A tryptophan, the only one in the binding site, sits on a helix of the target, a Fibrobacter protein of unknown function. The site is mostly helical and mixes nonpolar side chains with charged ones. Its partner here is a 70-residue minibinder.

Target: MTKPAPKTNKPKRAYYNEMPVETIKIIHAIVKREELPREAAYDIGTAVKYQCRAGLKPDNDWKDDIRKAENYLHHARTGEWMKE

Starting binder: MKSKLDQKVDRAAEEAKAALSKYKNPDPEYIELLIKSLKEFIKVLIELLGMSPEEIIEILKELIRLIKNN

Backbone model:
């Protein structure tokens, strides 16, 4: 008995599959600018994700998500983390 | 006296606050922390990307809509 798992279309990028399409559009509008370093693009996208997550769930630790977003944005600007 | 960067950031942050006021917000502390985070986002848009005020305000309104409606 062969189990050809339906690996085609396996969501290897579940991170993007769980984001609202509008969030992806904002990230794409920012990160496709050619003057943006790739590390900064990742930082900005991650910060937007945390900002959106903080607003989605009433029982989420929204303070932690907002502080994570702030730290990633700081890193994008400076190359350094704010961490205590 | 504020720098020109700080003035642009504060102005865009005021537009973000105005956009947030359209939504039910759970907590004054949430608003303050979110605005602080958005100020860092605005600095990124200005310093790394050179965005105009119009681009920044448009992106902020879309981001706030996603934060509050998703």
């Amino acid at each position: 008995m062969t189990k050809p798992a339906p690996k085609t279309n396996k969501p290897k990028r579940a991170y993007y599959n769980e984001m609202p399409v509008e969030t992806i559009k904002i990230i794409h509008a920012i990160v496709k600018r050619e003057e943006l370093p790739r590390e900064a693009a990742y930082d900005i996208g991650t910060a937007v994700k945390y900002q959106c997550r903080a607003g989605l769930k009433p029982d989420n630790d929204w303070k932690d998500d907002i502080r994570k977003a702030e730290n990633y944005l700081h890193h994008a600007r400076t190359g350094e983390w704010m961490k205590e | 006296m504020k720098s020109k960067l700080d003035q642009k950031v504060d102005r865009a942050a005021e537009e973000a606050k105005a956009a947030l006021s359209k939504y039910k917000n759970p907590d004054p502390e949430y608003i303050e922390l979110l605005i602080k985070s958005l100020k860092e986002f605005i600095k990124v848009l200005i310093e790394l990307l050179g965005m105009s005020p119009e681009e920044i305000i448009e992106i902020l309104k879309e981001l706030i809509r996603l934060i509050k409606n998703n």

All structures and binding effects described here come from computation, and none is an experimental result. Each round makes substitutions in the reference, meaning the best binder so far, and is judged against it.

Round 1 tries Phe41His in binder helix 2, where the phenylalanine rests against target Ile30 and Leu73. The variant is predicted to bind worse, and the calculation cannot place it reliably. A polar imidazole probably suits these aliphatic neighbours poorly.

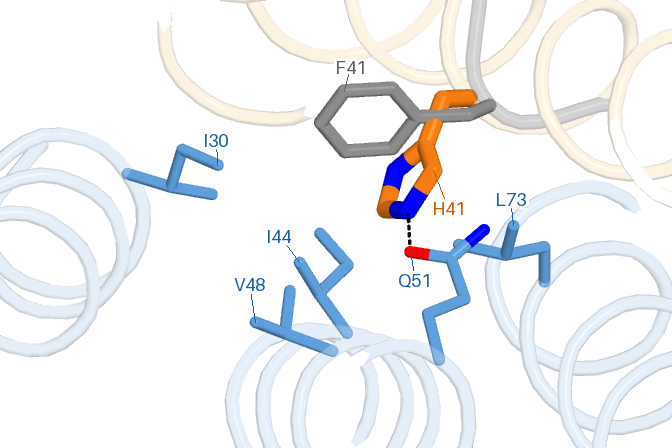
Phe41His among target Ile30, Ile44, Val48, Gln51 and Leu73, with the old side chain gray, the new one orange and target residues blue. Throughout, dashed lines are the polar contacts of just the one model drawn; the text goes by what most predictions agree on, which may be fewer bonds.

Round 2 makes Leu63Met/Leu66Val in helix 3. Binder Leu63 only grazes target Ile26, Val48, Gln51 and Cys52, while Leu66 lies against target Glu22, Thr23 and Ile26. The pair is predicted to stabilize the complex greatly and becomes the reference. Met63 settles against the residues that leucine grazed, and Val66 meets target Glu22 and Cys52. The flexible methionine may fill this hollow better, although the round cannot separate the two substitutions.

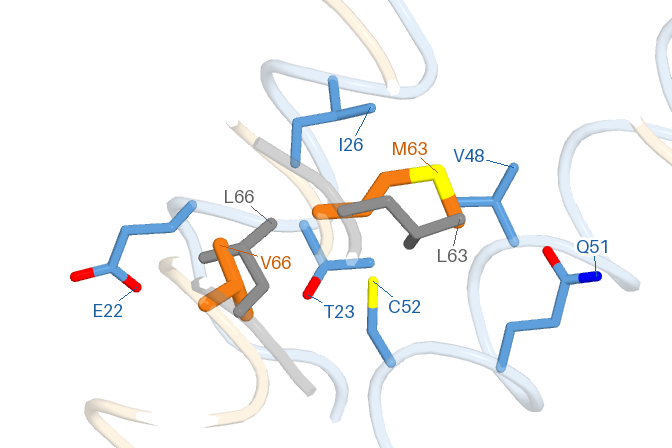
Leu63Met/Leu66Val with target Glu22, Thr23, Ile26, Val48, Gln51 and Cys52.

Round 3 tests Asp27Phe, at a binder loop position that brushes target Trp62. Predicted binding is about the same, so the reference stays. The new ring does lie against the tryptophan, but binder Glu40 loses touch with target Leu73. An added contact need not bring a net gain.

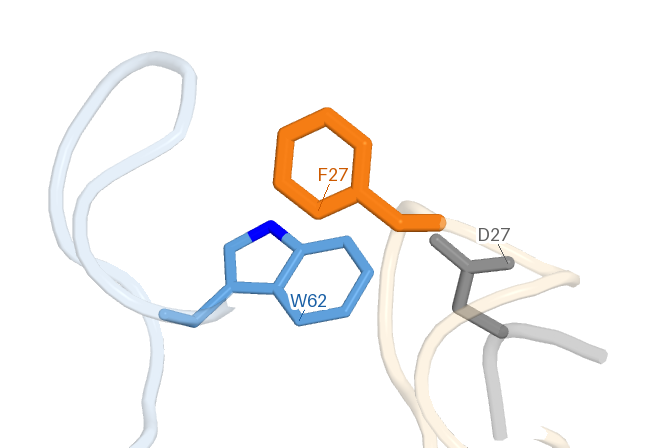
Asp27Phe beside target Trp62, with the old binder laid onto the new pose.

Round 4 combines Leu48Ala/Met63Ala. Binder Leu48, in helix 2, contacts target Ala76, and Met63 occupies the hollow around target Ile26 and Cys52. This variant is a far poorer predicted binder, with no dependable placement. Cutting both side chains to methyl groups presumably removes too much nonpolar surface.

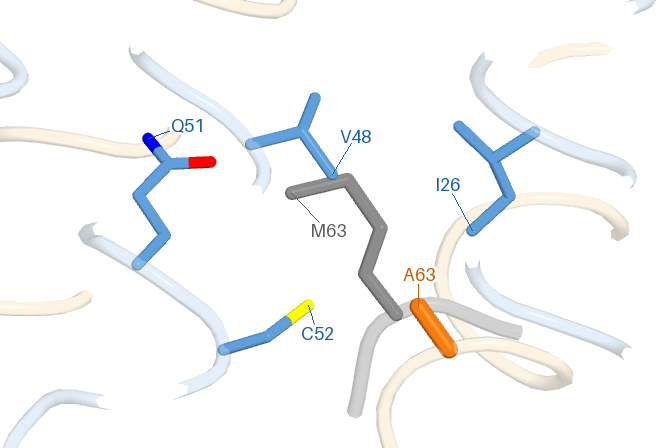
The Met63Ala substitution with target Ile26, Val48, Gln51 and Cys52.

In round 5, Met63Val/Ile67Val alters the same methionine and a helix 3 isoleucine that touches target Cys52. The calculation disfavors the pair. Val63 retains only target Ile26, and Val67 merely skims target Gln51 and Cys52. The shorter side chains seem to lack the necessary reach.

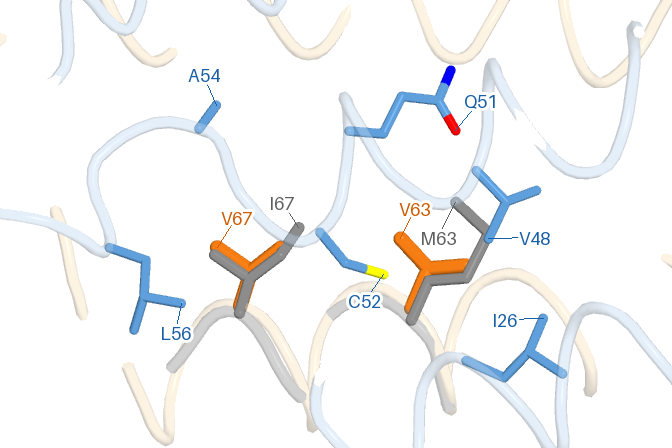
Met63Val/Ile67Val near target Ile26, Val48, Gln51 and Cys52.

Round 6 introduces Leu33Glu/Ile67Pro. Binder Leu33 lies across target Trp62, Lys63 and Ile66 from helix 2, and Ile67 meets target Cys52. The substitutions are predicted to destabilize the complex severely. Glu33 keeps only the tryptophan, and Pro67 has no lasting contact. A charge on a largely nonpolar patch could be responsible, as could a proline, which lacks the backbone NH that helices use for hydrogen bonding.

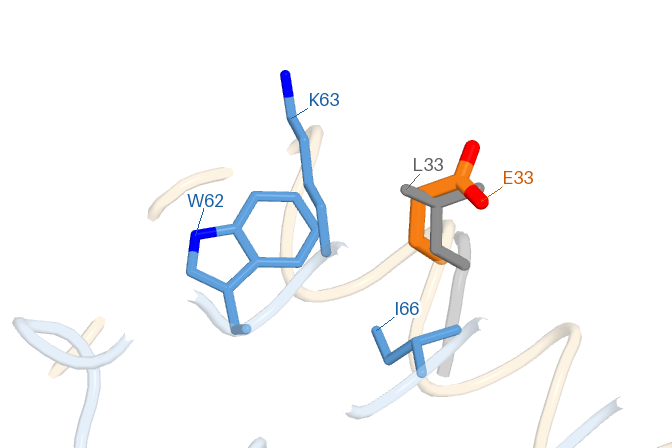
The Leu33Glu substitution with target Trp62, Lys63 and Ile66.

Round 7 brings Phe41Val/Leu49Thr, both in helix 2. In the reference, Phe41 contacts target Ile30, Val48 and Leu73, and Leu49 contacts target Leu36. The score is essentially level, and neither is kept. Val41 touches target Gln51 and Leu73, Thr49 touches target Arg33 and Leu36, and binder Leu45 moves against target Ile30 and Ile44. That repacking may cover for the missing ring. Together with round 1, this suggests that nonpolar character matters more than aromaticity at position 41.

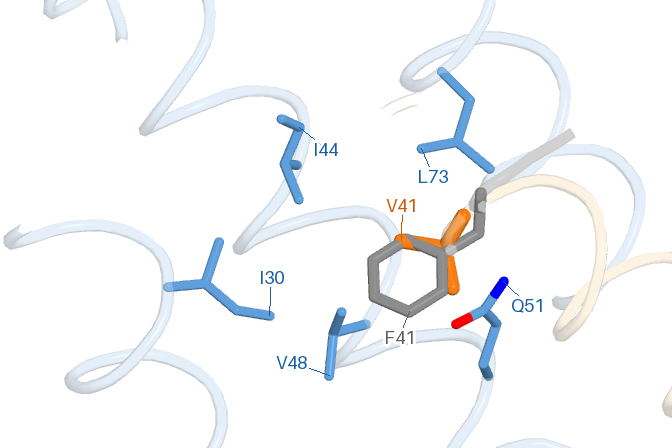
The Phe41Val substitution with target Ile30, Ile44, Val48, Gln51 and Leu73.

Round 8 pairs Leu38Gly/Leu48Ile in helix 2, where the first leucine is marginally in touch with target Gln51 and the second rests on target Ala76. The result is far inferior by the score. Ile48 reaches target Ala76 and Arg77, but binder Ser37 loses a backbone hydrogen bond with target Gln51, and binder Glu29 leaves target Trp62. Glycine may loosen the helix, and isoleucine's branching near the backbone may fit poorly.

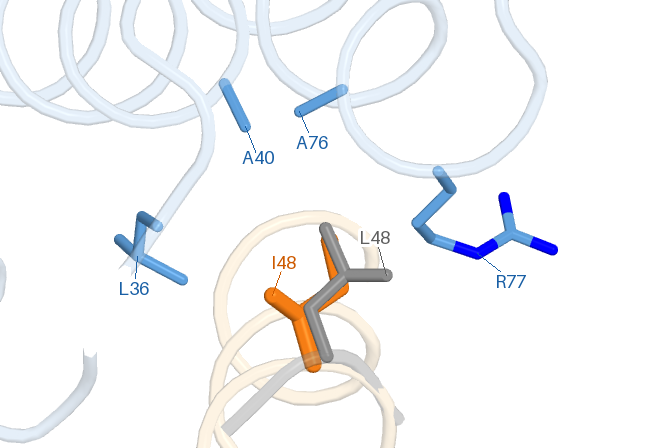
The Leu48Ile substitution with target Leu36, Ala40, Ala76 and Arg77.

Round 9 examines Tyr30Phe/Met51Phe. Binder Tyr30, in helix 2, leans on target Trp62, and Met51, in the following loop, on target Ile30. The calculation has no real preference, leaving the reference in place. Phe30 adds target Ala54, Gly55 and Ile66 to its contacts, and Phe51 adds target Arg33. The tyrosine hydroxyl appears dispensable, at least in this pairing.

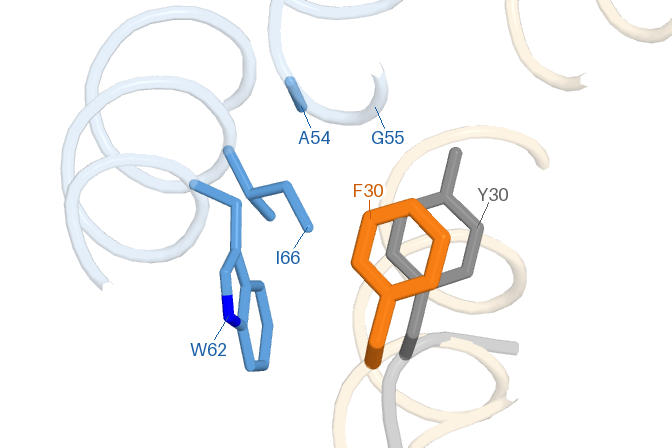
The Tyr30Phe substitution with target Ala54, Gly55, Trp62 and Ile66.

Round 10 applies Glu29Thr/Glu47Pro to helix 2. Binder Glu29 touches target Trp62 and forms a salt bridge with target Lys63, while Glu47 forms one with target Arg77. The variant is predicted to bind much worse. Thr29 stays against the tryptophan, but both bridges vanish, as does the one from binder Glu40 to target Arg77. Lost charge pairing and a helix distorted by proline are both plausible causes.

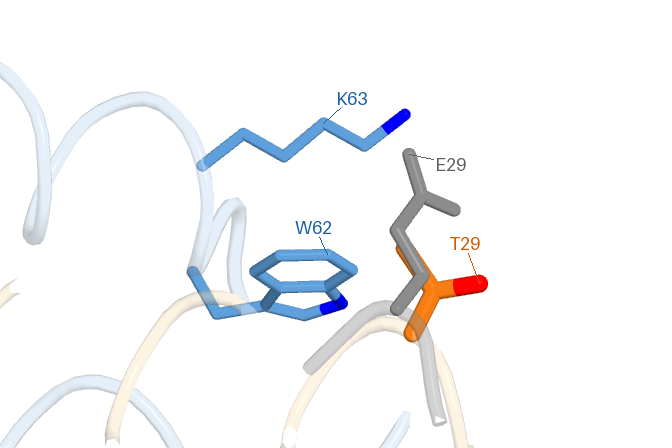
The Glu29Thr substitution with target Trp62 and Lys63.

Round 11 makes Leu45Lys/Glu62Asp. Binder Leu45, in helix 2, lightly touches target Ile30, and Glu62, in helix 3, lies along target Ile26. The calculation strongly disfavors the pair and finds no trustworthy binding arrangement. Lysine would bring a charge toward nonpolar surface, and aspartate offers less carbon chain to cover an isoleucine, so either may contribute.

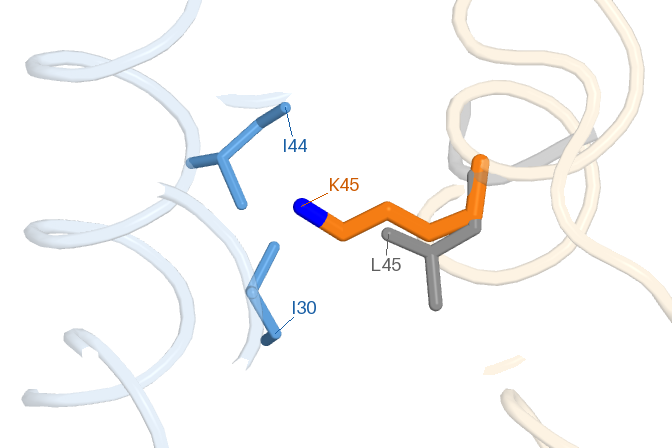
The Leu45Lys substitution near target Ile30 and Ile44, with the variant laid onto the earlier design's pose.

Round 12 tests Leu38Ile alone, at the binder position that grazes target Gln51. It is a poorer predicted binder. Isoleucine grazes the same residue, while binder Glu40 parts from target Leu73 and Met63 from target Cys52. The local contact does not explain the result; an indirect effect on helix packing is possible.

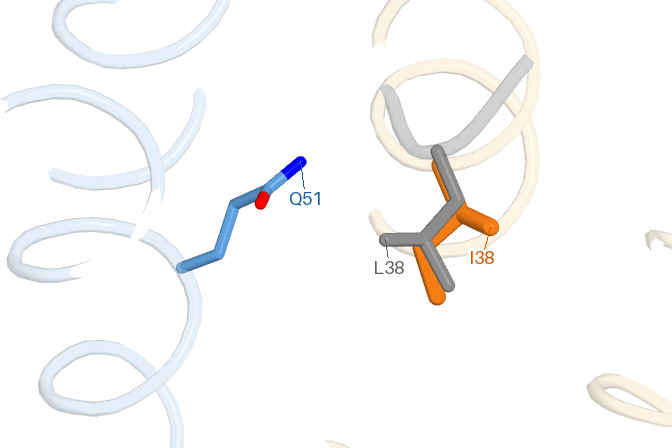
Leu38Ile next to target Gln51.

In round 13, Leu48Val replaces the binder leucine that contacts target Ala76. This is predicted to destabilize the complex. Valine makes only glancing contact with target Ala76 and Arg77. Since alanine and isoleucine also appeared in disfavored variants, leucine's particular combination of length and shape probably matters here.

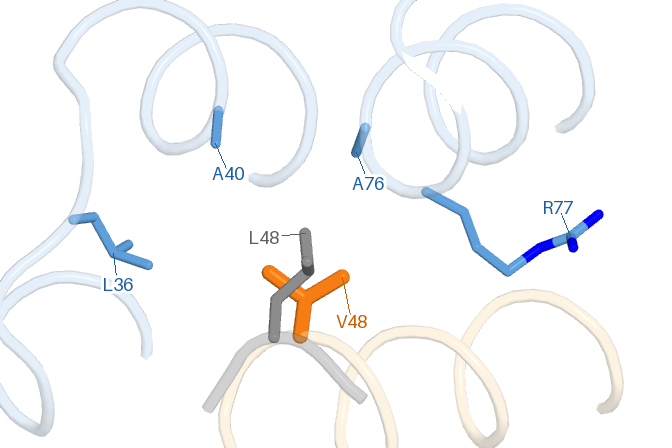
Leu48Val with target Leu36, Ala40, Ala76 and Arg77.

Round 14 reverses a charge in helix 3 with Glu55Lys, where the glutamate forms a salt bridge with target Arg33. Predicted binding hardly changes, and the reference stands. Lys55 makes no persistent contact, so the bridge seems to contribute little, perhaps because water competes well for these charges.

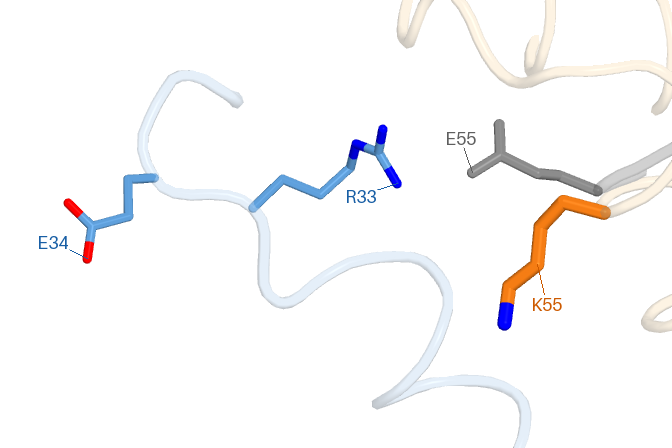
Glu55Lys near target Arg33 and Glu34.

Round 15 combines Leu34Tyr/Val44Ala in helix 2. Binder Leu34 just reaches target Gln51 and Ile66, while Val44 contacts target Ile44, Leu73 and Arg77. The pair is superior by the score and becomes the reference. Tyr34 presses against both residues that leucine skimmed and hydrogen bonds to the backbone of target Gln51. Ala44 retains only target Arg77, and binder Lys36 gains a salt bridge with target Glu70. Fuller contact at position 34 or less crowding at 44 could explain the gain.

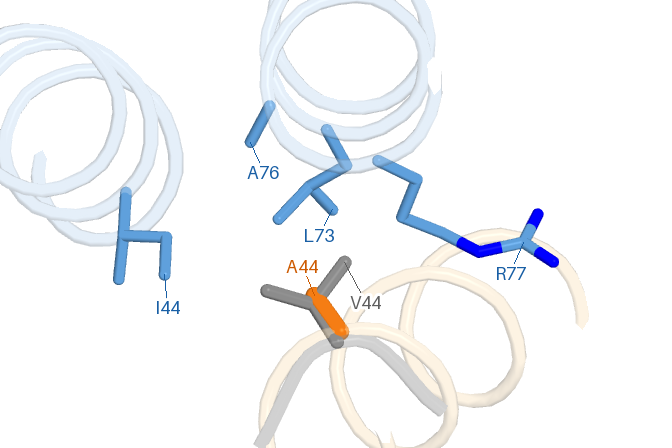
The Val44Ala substitution with target Ile44, Leu73, Ala76 and Arg77.

Round 16 restores a starting residue with Met63Leu, where methionine now contacts target Ile26, Gln51 and Cys52. The variant is predicted to bind worse. Leucine touches the same residues, but binder Ser37 loses its backbone hydrogen bond with target Gln51, and binder Glu29 slips off target Trp62. This single substitution shows that methionine itself is favored, perhaps because its unbranched chain lets the whole binder seat better.

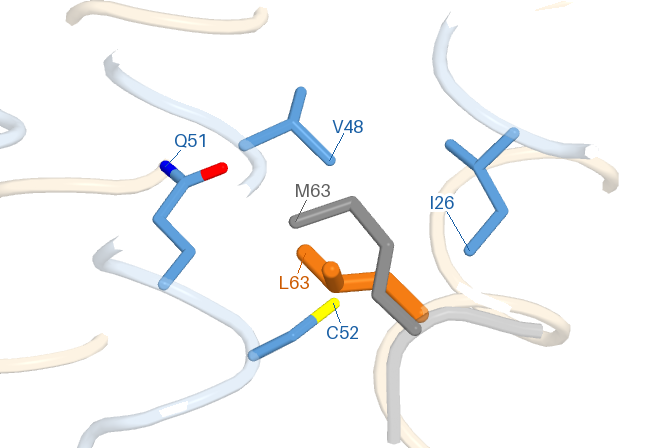
Met63Leu with target Ile26, Val48, Gln51 and Cys52.

Round 17 tries Ala44Gly/Met63Ser, changing the binder alanine against target Arg77 and the methionine in the hollow. The pair is predicted to destabilize the complex sharply, and the binder shifts position. Ser63 keeps only target Ile26, and Gly44 faintly touches target Leu73. An underfilled hollow and a more flexible helix are both likely costs.

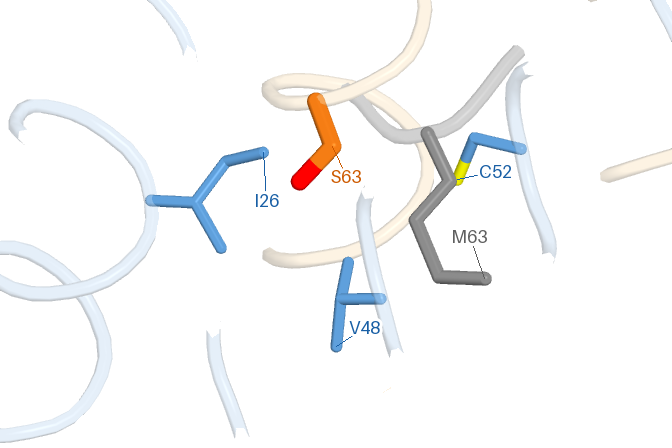
The Met63Ser substitution near target Ile26, Val48 and Cys52, with the old binder laid onto the new pose.

Round 18 makes Tyr34Met, replacing the binder ring that contacts target Gln51 and Ile66 and hydrogen bonds to the glutamine's backbone. The calculation favors it, and it becomes the reference. Methionine keeps both neighbours without the hydrogen bond, while binder Tyr30 and Leu33 gain contact with target Ile66 and binder Phe41 with target Ile44. A long, pliable side chain apparently allows a closer fit, which outweighs the lost bond.

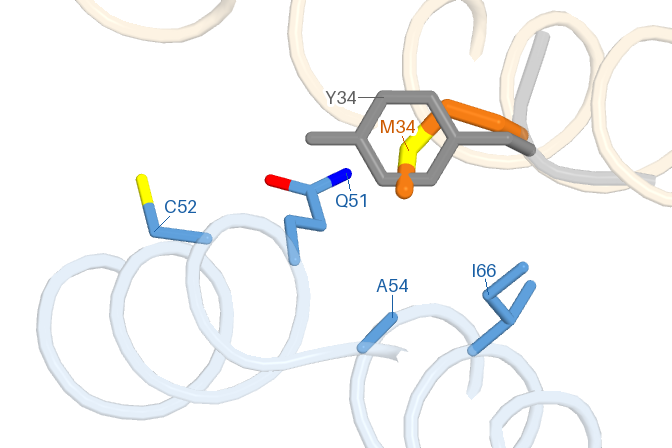
Tyr34Met with target Gln51, Cys52, Ala54 and Ile66.

Round 19 introduces Tyr30Leu/Ile59Phe. Binder Tyr30 covers target Trp62 and Ile66, and Ile59, in helix 3, meets target Ile30. The variant is a much poorer predicted binder, and its position on the target is uncertain. Position 30 may need a ring, which phenylalanine preserved in round 9, or the larger residue at 59 may crowd the target.

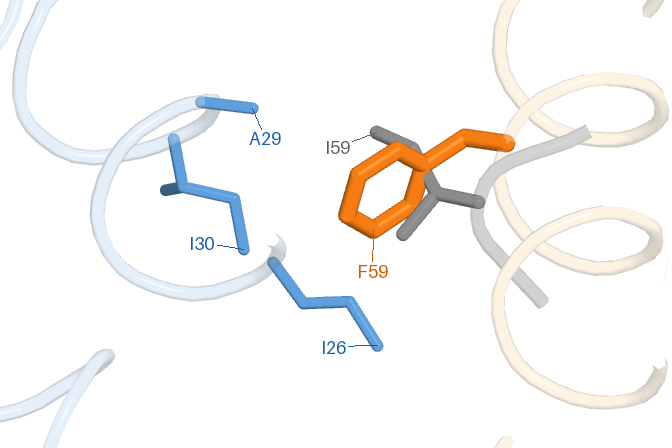
The Ile59Phe substitution with target Ile26, Ala29 and Ile30.

The best design overall is the reference from round 18, carrying Leu34Met/Val44Ala/Leu63Met/Leu66Val. It is predicted to bind far better than the starting binder, and its interface is modelled with confidence.

Final binder: MKSKLDQKVDRAAEEAKAALSKYKNPDPEYIELMIKSLKEFIKALIELLGMSPEEIIEILKEMIRVIKNN

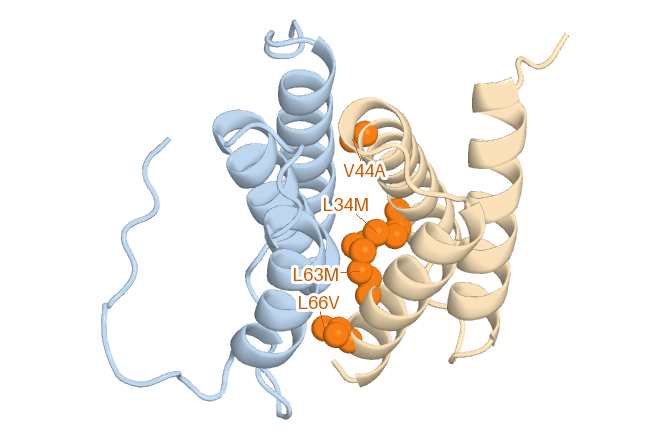
The whole final complex, with the target pale blue, the binder pale orange and the side chains that differ from the start as orange spheres.

For this target, the predictions favor nonpolar side chains of well-matched shape along binder helices 2 and 3. Single substitutions support methionine at 63, against target Ile26, Val48, Gln51 and Cys52, and methionine at 34, against target Gln51 and Ile66. They also support a nonpolar residue at 41, facing target Leu73, leucine at 48 against target Leu36 and Ala76, and leucine over isoleucine at 38.

Paired substitutions give less certain support to an aromatic ring at binder position 30 and leucine at 33, both over target Trp62 and Ile66, and to alanine at 44, valine at 66 and isoleucine at 59 and 67. Glutamates at 29 and 47, facing target Lys63 and Arg77, look worth keeping, whereas the salt bridge from 55 to target Arg33 appears optional. The calculations argue against shortening residue 48 or 63, placing polar or charged groups against the nonpolar patches, and putting glycine or proline into the contacting helices.